Scientist: The target is a GIY-YIG nuclease family protein from Flavobacteriaceae.

Target sequence: MHFVYIIHSTIDGSYYIGESSNVSQRLLLHNSKELNIGKSRLKMPWELFFVLETENRTVALKIEMHIKRMKSRKYIQDLKKYPEIGQKLLKKYS

Starting minibinder: MSAEERKFATMISFARSLLRLIEENGGAKVTEKALKKLIEDEVKNFSGIDDDFLDYIHEVLASYIEMLRNQ

Modelled complex:
């Protein structure tokens, strides 16, 4: 079981898109001064914004890539607002 | 210390060890191939590092090295 997730910066409202088999742990990593050694460290704390379950990591990676390619805050906001968008992505990339 | 806290402590130790190895092997000069090798070799010295964390640490360390190149 895998997930595409989006987290939202409490500092500047930016979004980070990723995939993980353990989103709770991944959120802790993004919010850890000790473990966050990536770019998301500069915008802690993060909060969970959107999660989509996928059947495996391959599907999660494809959907993650799609969302990143859109480069659209409105699209990210629509993903949360309209569950049918995520369902269409699951059908397309399964 | 709880099992969850021990898991995070191991993850911290592993990440810090990789940062030291990157520095020792040239920092910004570390290639993608070299980074992959460093991770594969170093994980053998730790227990309880799962594949999800390996994917995470590879991604963020590659980004870190790229940041060093741009300084």
């Amino acid at each position: 079981m895998h997930f595409v997730y989006i987290i939202h910066s409490t500092i500047d409202g930016s979004y980070y898109i990723g995939e993980s088999s353990n989103v709770s742990q991944r959120l802790l990593l993004h919010n850890s001064k000790e473990l966050n050694i990536g770019k998301s460290r500069l915008k802690m704390p993060w909060e969970l914004f959107f999660v989509l379950e996928t059947e495996n990591r391959t599907v999660a990676l494809k959907i993650e890539m799609h969302i990143k390619r859109m480069k659209s805050r409105k699209y990210i906001q629509d993903l949360k607002k309209y569950p049918e968008i995520g369902q269409k992505l699951l059908k397309k990339y399964s | 210390m709880s099992a969850e806290e021990r898991k995070f402590a191991t993850m911290i130790s592993f990440a810090r060890s990789l940062l030291r190895l990157i520095e020792e092997n040239g920092g910004a000069k570390v290639t993608e191939k070299a980074l992959k090798k460093l991770i594969e070799d170093e994980v053998k010295n730790f227990s309880g590092i799962d594949d999800d964390f390996l994917d995470y640490i590879h991604e963020v360390l590659a980004s870190y090295i790229e940041m060093l190149r741009n300084q």

Colleague: Every structure and binding effect here is a model's prediction, not a measurement.

Scientist: Binder Phe53, in helix 3, rests against target Leu29. Would you expect F53Y to help the binder engage?

Colleague: No, predicted engagement is about the same, so the edit is not kept. Tyrosine still meets Leu29, and its hydroxyl seems to add nothing.

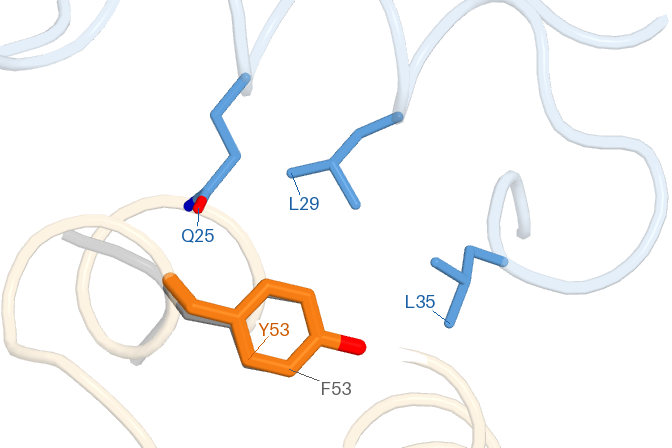
F53Y, with the old side chain gray, the new one orange, and target Gln25, Leu29 and Leu35 blue. Throughout, dashed lines are the polar contacts of just the one model drawn; some don't hold up in repeat predictions, and the text doesn't count them.

Scientist: Binder Asp52, also in helix 3, hydrogen-bonds to target Ser20 and the Ser21 backbone. It holds target Arg26 through a salt bridge and a hydrogen bond from its own backbone. What happens if I introduce D52N?

Colleague: Predicted binding drops sharply, and the mutant cannot be placed reliably on the target. Asparagine has a similar shape but is neutral, which suggests the negative charge matters.

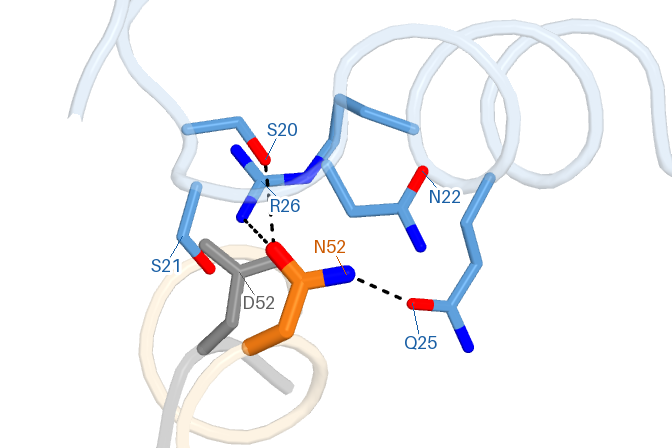
D52N beside target Ser20, Ser21 and Arg26.

Scientist: In helix 1, binder Met11 touches target Leu29 and Leu35. Predict the effect of M11Q on complex formation.

Colleague: It is predicted to be essentially unaffected. Glutamine keeps only Leu35, but binder Phe8 gains contact with target Glu34, and binder Met67 with target Gly38 and Lys39, perhaps compensating.

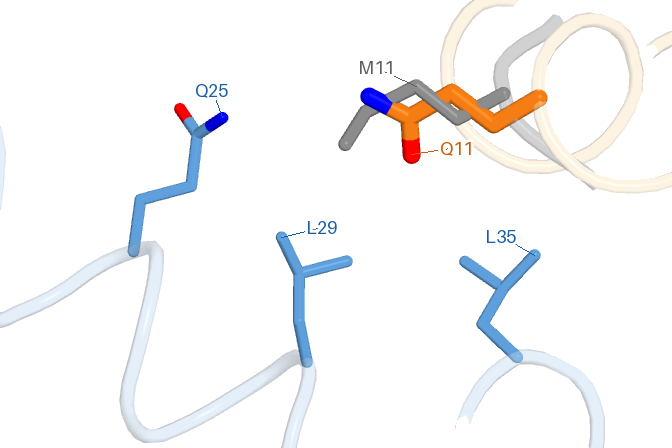
M11Q with target Gln25, Leu29 and Leu35.

Scientist: I only have budget for mutants that improve binding. Does D52I, replacing the aspartate paired with target Arg26, qualify?

Colleague: It doesn't; computed binding falls steeply, with no dependable docking arrangement. Isoleucine's hydrocarbon side chain offers neither charge nor hydrogen bonds, probably a poor match for this polar patch.

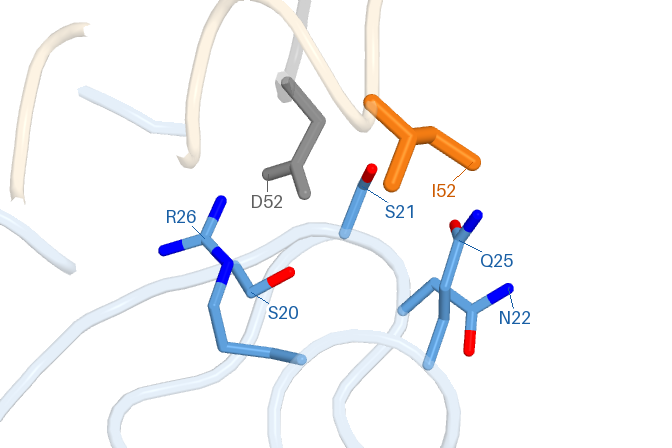
D52I near target Ser20, Ser21 and Arg26.

Scientist: Would D52H help, putting a polar ring at that position beside target Ser20 and Arg26?

Colleague: No, it is expected to hinder engagement severely. Again no convincing complex emerges. Histidine can form hydrogen bonds, but apparently cannot stand in for a small, negative side chain.

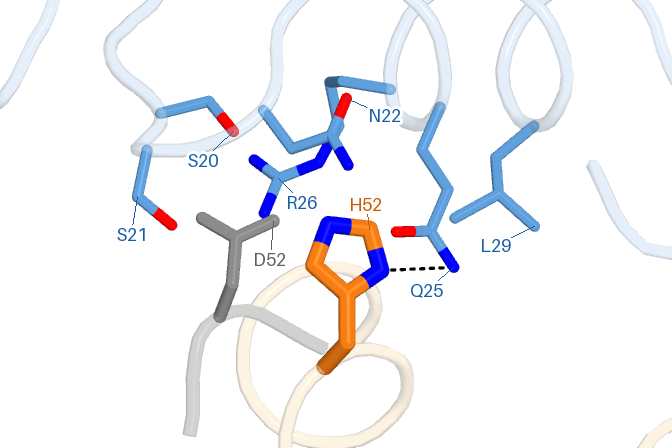
D52H with target Ser20, Arg26 and Leu29.

Scientist: Binder Val60, in helix 3, lies against target Ile37. Suppose I introduce V60F. What happens to binding?

Colleague: Predicted binding stays put, and the starting design remains the parent sequence. The ring reaches target Leu35 as well as Ile37. That gain may be cancelled as binder Lys7 loses its hydrogen bond to target Gln25 and binder Leu61 leaves Ile37.

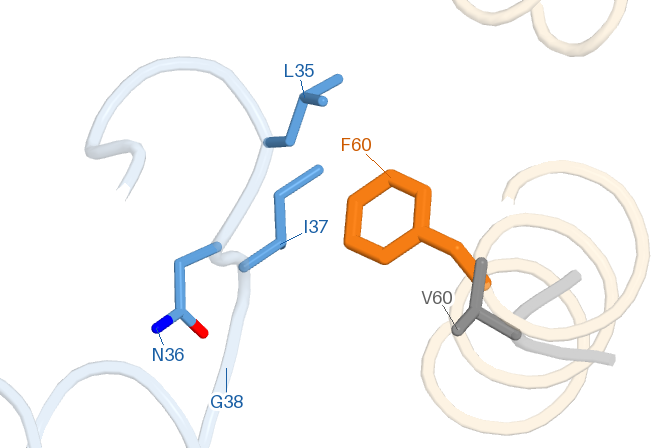
V60F alongside target Leu35 and Ile37.

Scientist: Binder Tyr56, in helix 3, contacts target Arg26 and Leu29. What do you predict for complex formation with Y56F?

Colleague: It is predicted to be favoured, and this mutant becomes the parent sequence. Phenylalanine keeps both contacts and adds target His30, Leu35 and Asn36, while binder Met67 picks up target Lys39. Without a hydroxyl, which is costly to bury unpaired, the ring may settle more snugly.

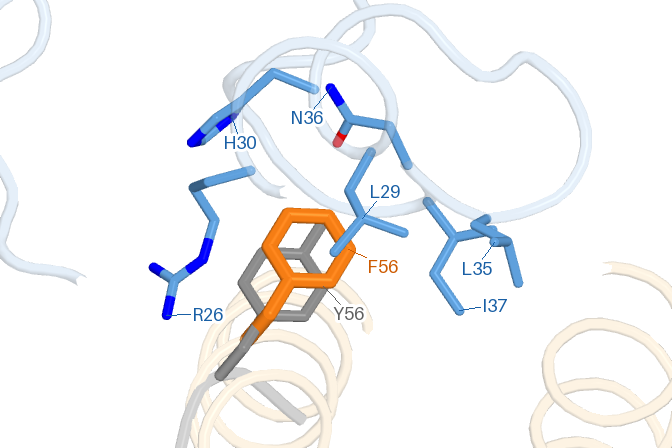
Y56F among target Arg26, Leu29, His30, Leu35 and Asn36.

Scientist: Binder Met67, late in helix 3, now touches target Gly38 and Lys39. Does M67E earn a place in my budget?

Colleague: It doesn't; modelled binding is flat. Glutamate trades those contacts for a salt bridge to target Arg41, seemingly an even exchange. Elsewhere, binder Val60 gains target Gly38 and binder Phe56 loses target Leu35.

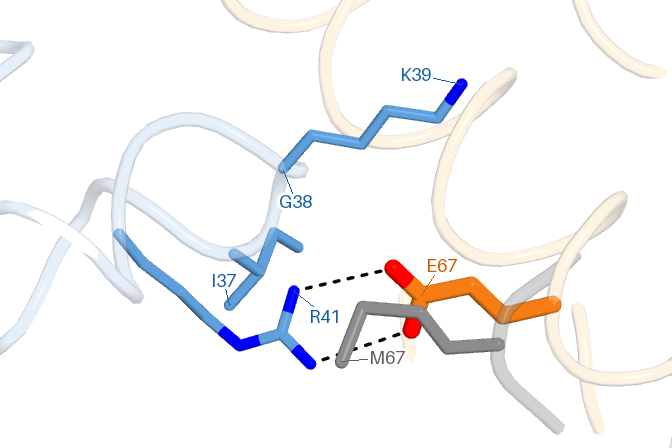
M67E with target Gly38, Lys39 and Arg41.

Scientist: In this parent sequence, binder Phe53 meets both Leu29 and Leu35 of the target. Would F53Y help here?

Colleague: No, it is predicted to hinder engagement. Tyrosine keeps Leu29, but both it and binder Phe56 lose Leu35. The hydroxyl tolerated earlier may now disturb how the two rings fit together.

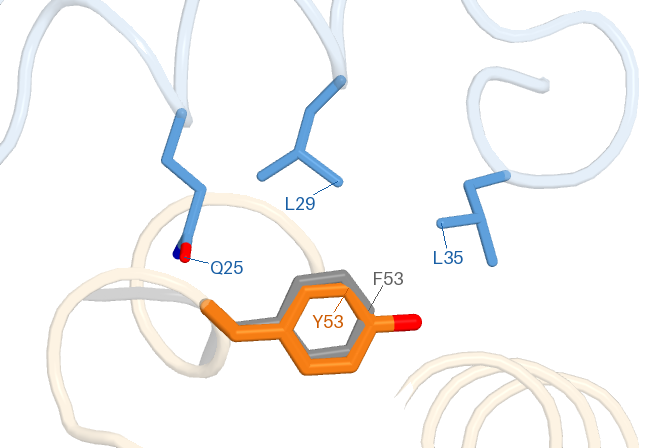
F53Y beside target Gln25, Leu29 and Leu35.

Scientist: What happens if I introduce M67N, replacing the methionine that lies along target Gly38 and Lys39?

Colleague: Computed binding decreases. Asparagine finds no lasting partner, and binder Phe56 loses target Leu35. M67E shares that loss, so the likelier cause is giving up methionine's contacts with no salt bridge in return.

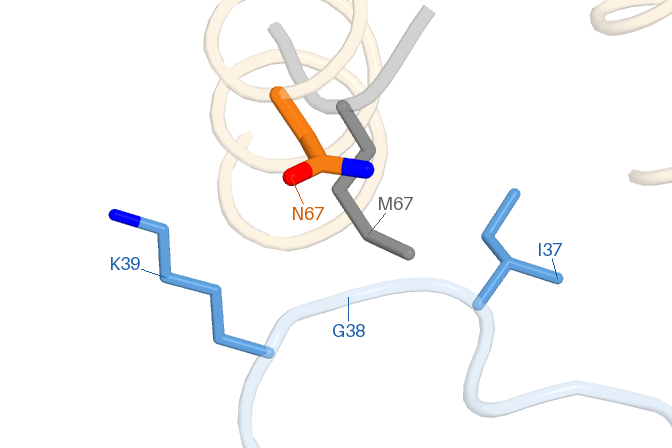
M67N near target Ile37, Gly38 and Lys39.

Scientist: Binder Asp52 still bonds to target Ser20, Ser21 and Arg26. Predict the outcome of D52N with Y56F in place.

Colleague: Complex formation is predicted to be strongly disfavoured, with no trustworthy bound position. The improved ring packing apparently cannot make up for the missing charge.

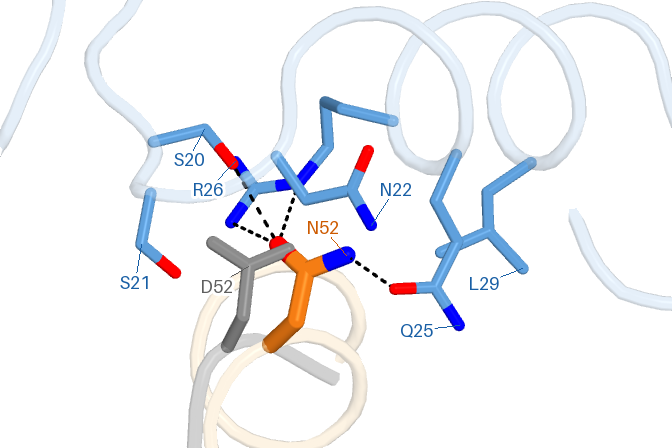
D52N with target Ser20, Ser21, Arg26 and Leu29.

Scientist: Binder Ala15, in helix 1, only grazes target Leu35. Does A15Q qualify for my budget?

Colleague: It qualifies; predicted binding goes up, and A15Q joins Y56F in the parent sequence. Glutamine lies against Leu35 and hydrogen-bonds to its backbone, probably bridging a gap that alanine cannot. Binder Val60 also gains target Gly38, while binder Met67 loses target Lys39.

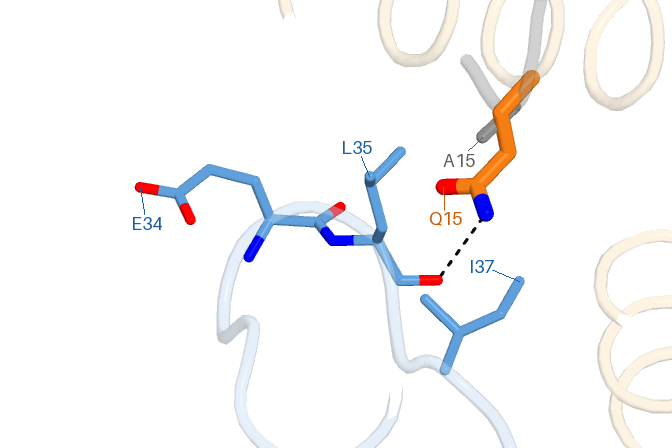
A15Q beside target Glu34, Leu35 and Ile37.

Scientist: Besides its earlier bonds, binder Asp52 now touches target Asn22 and hydrogen-bonds to target Gln25. Would you expect D52L to help?

Colleague: No, modelled engagement is far weaker. Leucine touches Asn22 and Gln25, but the position's hydrogen bonds and salt bridge vanish, as does binder Lys7's bond to Gln25. Filling the space seems insufficient.

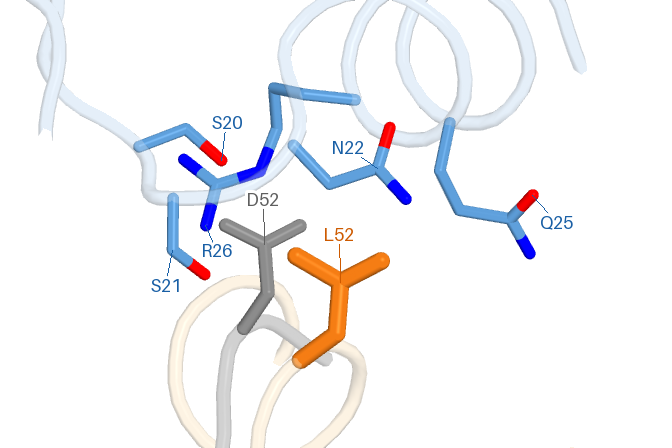
D52L with target Asn22, Gln25 and Arg26.

Scientist: Binder Leu19, in helix 1, sits against target Ile37. If I introduce L19F, what happens to binding?

Colleague: It is predicted to decrease greatly. Phenylalanine still touches Ile37, so the contacts don't explain the drop.

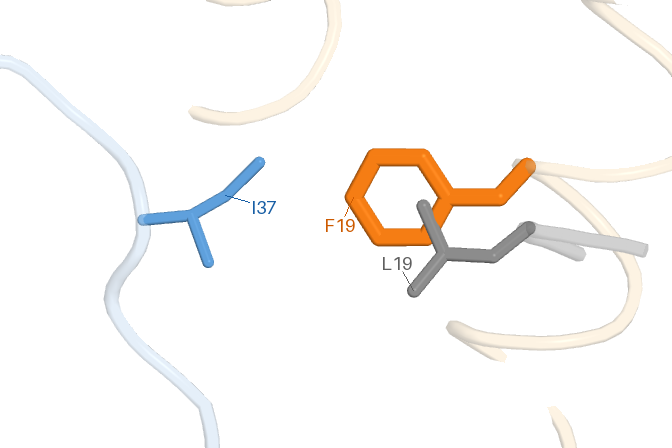
L19F next to target Ile37.

Scientist: Predict the outcome of D52V, replacing the aspartate bonded to target Ser20, Ser21, Gln25 and Arg26.

Colleague: Complex formation is predicted to be disfavoured. Valine touches only Gln25, and binder Lys7 loses its hydrogen bond there. The missing polar network is again the likely cause, though the contacts don't show why valine costs less than leucine.

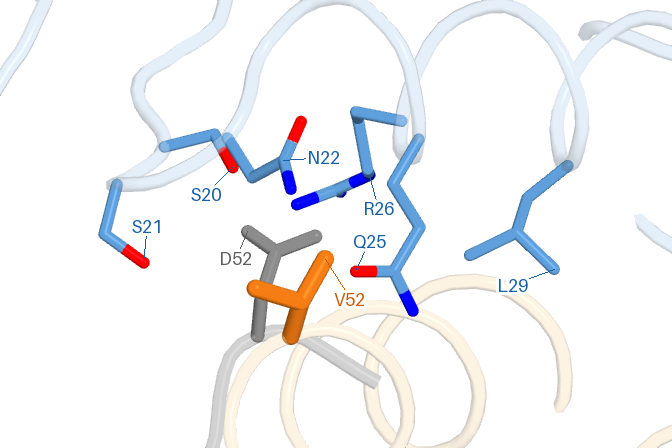
D52V near target Ser20, Gln25 and Arg26.

Scientist: Binder Val60 now contacts target Ile37 and Gly38. Is V60F worth paying for in this parent sequence?

Colleague: It isn't; computed binding goes down. The ring adds target His30 and Asn36, but binder Leu19, Phe53 and Phe56 lose target Ile37, Leu35 and Asn36, respectively. Bulk that the starting design tolerates may now displace its neighbours.

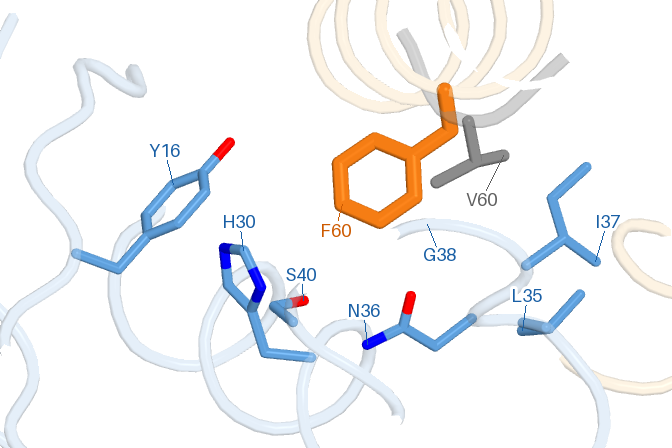
V60F among target His30, Asn36, Ile37 and Gly38.

Scientist: Binder Ser63, in helix 3, just brushes target Gly38 and Lys39. Would S63D help engagement?

Colleague: Yes, it is expected to help greatly, and it enters the parent sequence. Aspartate settles against both residues and hydrogen-bonds to the Lys39 backbone. A carboxylate suits a backbone NH, and the nearby lysine's charge may add attraction. That apparently outweighs losing binder Ile12's contact with target Glu34 and binder Glu59's salt bridge to target Arg26.

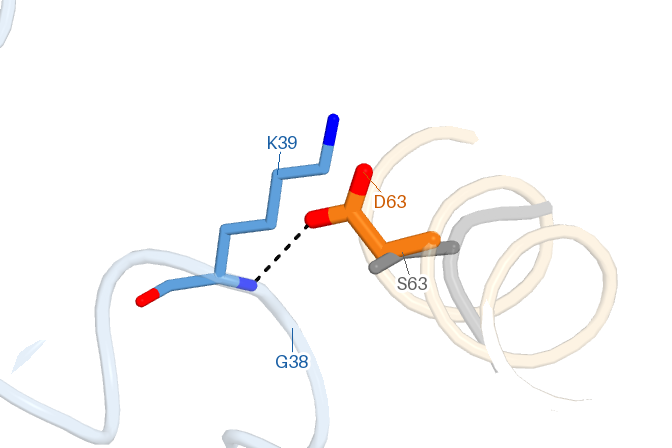
S63D beside target Gly38 and Lys39.

Scientist: Binder Met11 now touches only target Leu35. What happens to binding with M11T?

Colleague: Predicted binding decreases. Threonine keeps Leu35, while binder Phe53 gains target Gln25 and binder Phe56 gains Leu35, so the contacts leave this unexplained. Since glutamine is tolerated in the starting design, threonine's short, branched shape may suit the helix less well.

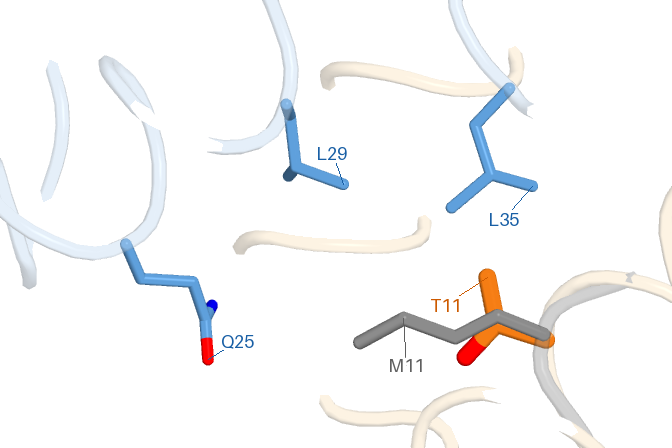
M11T with target Gln25, Leu29 and Leu35.

Scientist: Binder Phe56 nestles among target Arg26, Leu29, His30 and Asn36. Predict the effect of F56V.

Colleague: Complex formation is predicted to be heavily disfavoured, and the mutant's placement becomes uncertain. Valine is probably too small to cover the surface that an aromatic ring spans.

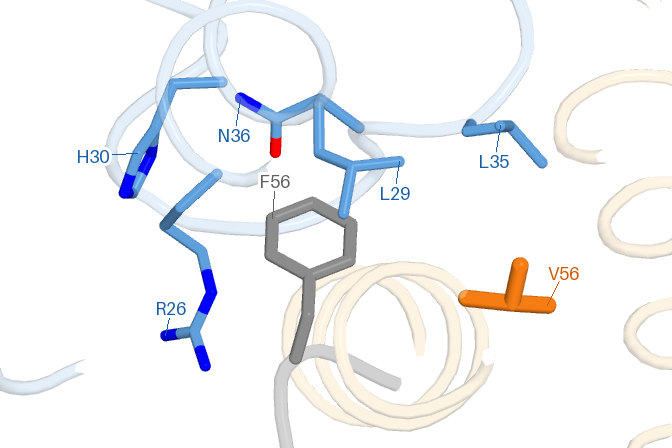
F56V laid onto the parent sequence's pose, with target Arg26, Leu29, His30 and Asn36.

Scientist: Which design comes out best overall?

Colleague: The one carrying A15Q, Y56F and S63D. It is predicted to bind far better than the starting design, with a confidently modelled interface.

Its sequence is: MSAEERKFATMISFQRSLLRLIEENGGAKVTEKALKKLIEDEVKNFSGIDDDFLDFIHEVLADYIEMLRNQ

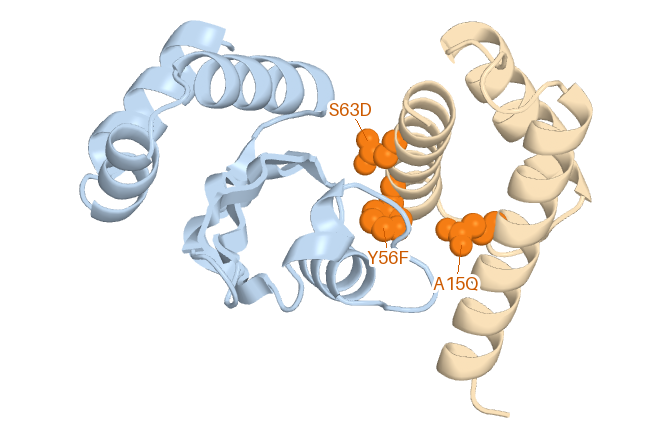
The whole final complex, with the target pale blue, the binder pale orange, and the side chains changed by A15Q, Y56F and S63D as orange spheres.

Scientist: So what does this target want from a binder?

Colleague: The predictions favour an aromatic ring flanked by two aspartates along binder helix 3. Asp52 ties into target Ser20, Gln25 and Arg26, and every replacement tried fares worse. Phe56 covers the patch around target Leu29 and His30, where it outperforms tyrosine, and Asp63 engages the backbone of target Lys39. From helix 1, Gln15 similarly reaches the backbone of target Leu35. Those last two both replace small residues that scarcely reach the target, making such positions promising places for a new hydrogen bond.

Around them, the predictions favour keeping binder Leu19, Phe53 and Val60 as hydrophobic partners for target Leu29, Leu35 and Ile37. They argue against removing the charge at binder position 52, shrinking 56 to valine, or placing phenylalanine at 19, threonine at 11 or asparagine at 67. They also disfavour F53Y and V60F in the later parent sequences, although both look harmless at the start, so an edit needs judging alongside its current neighbours.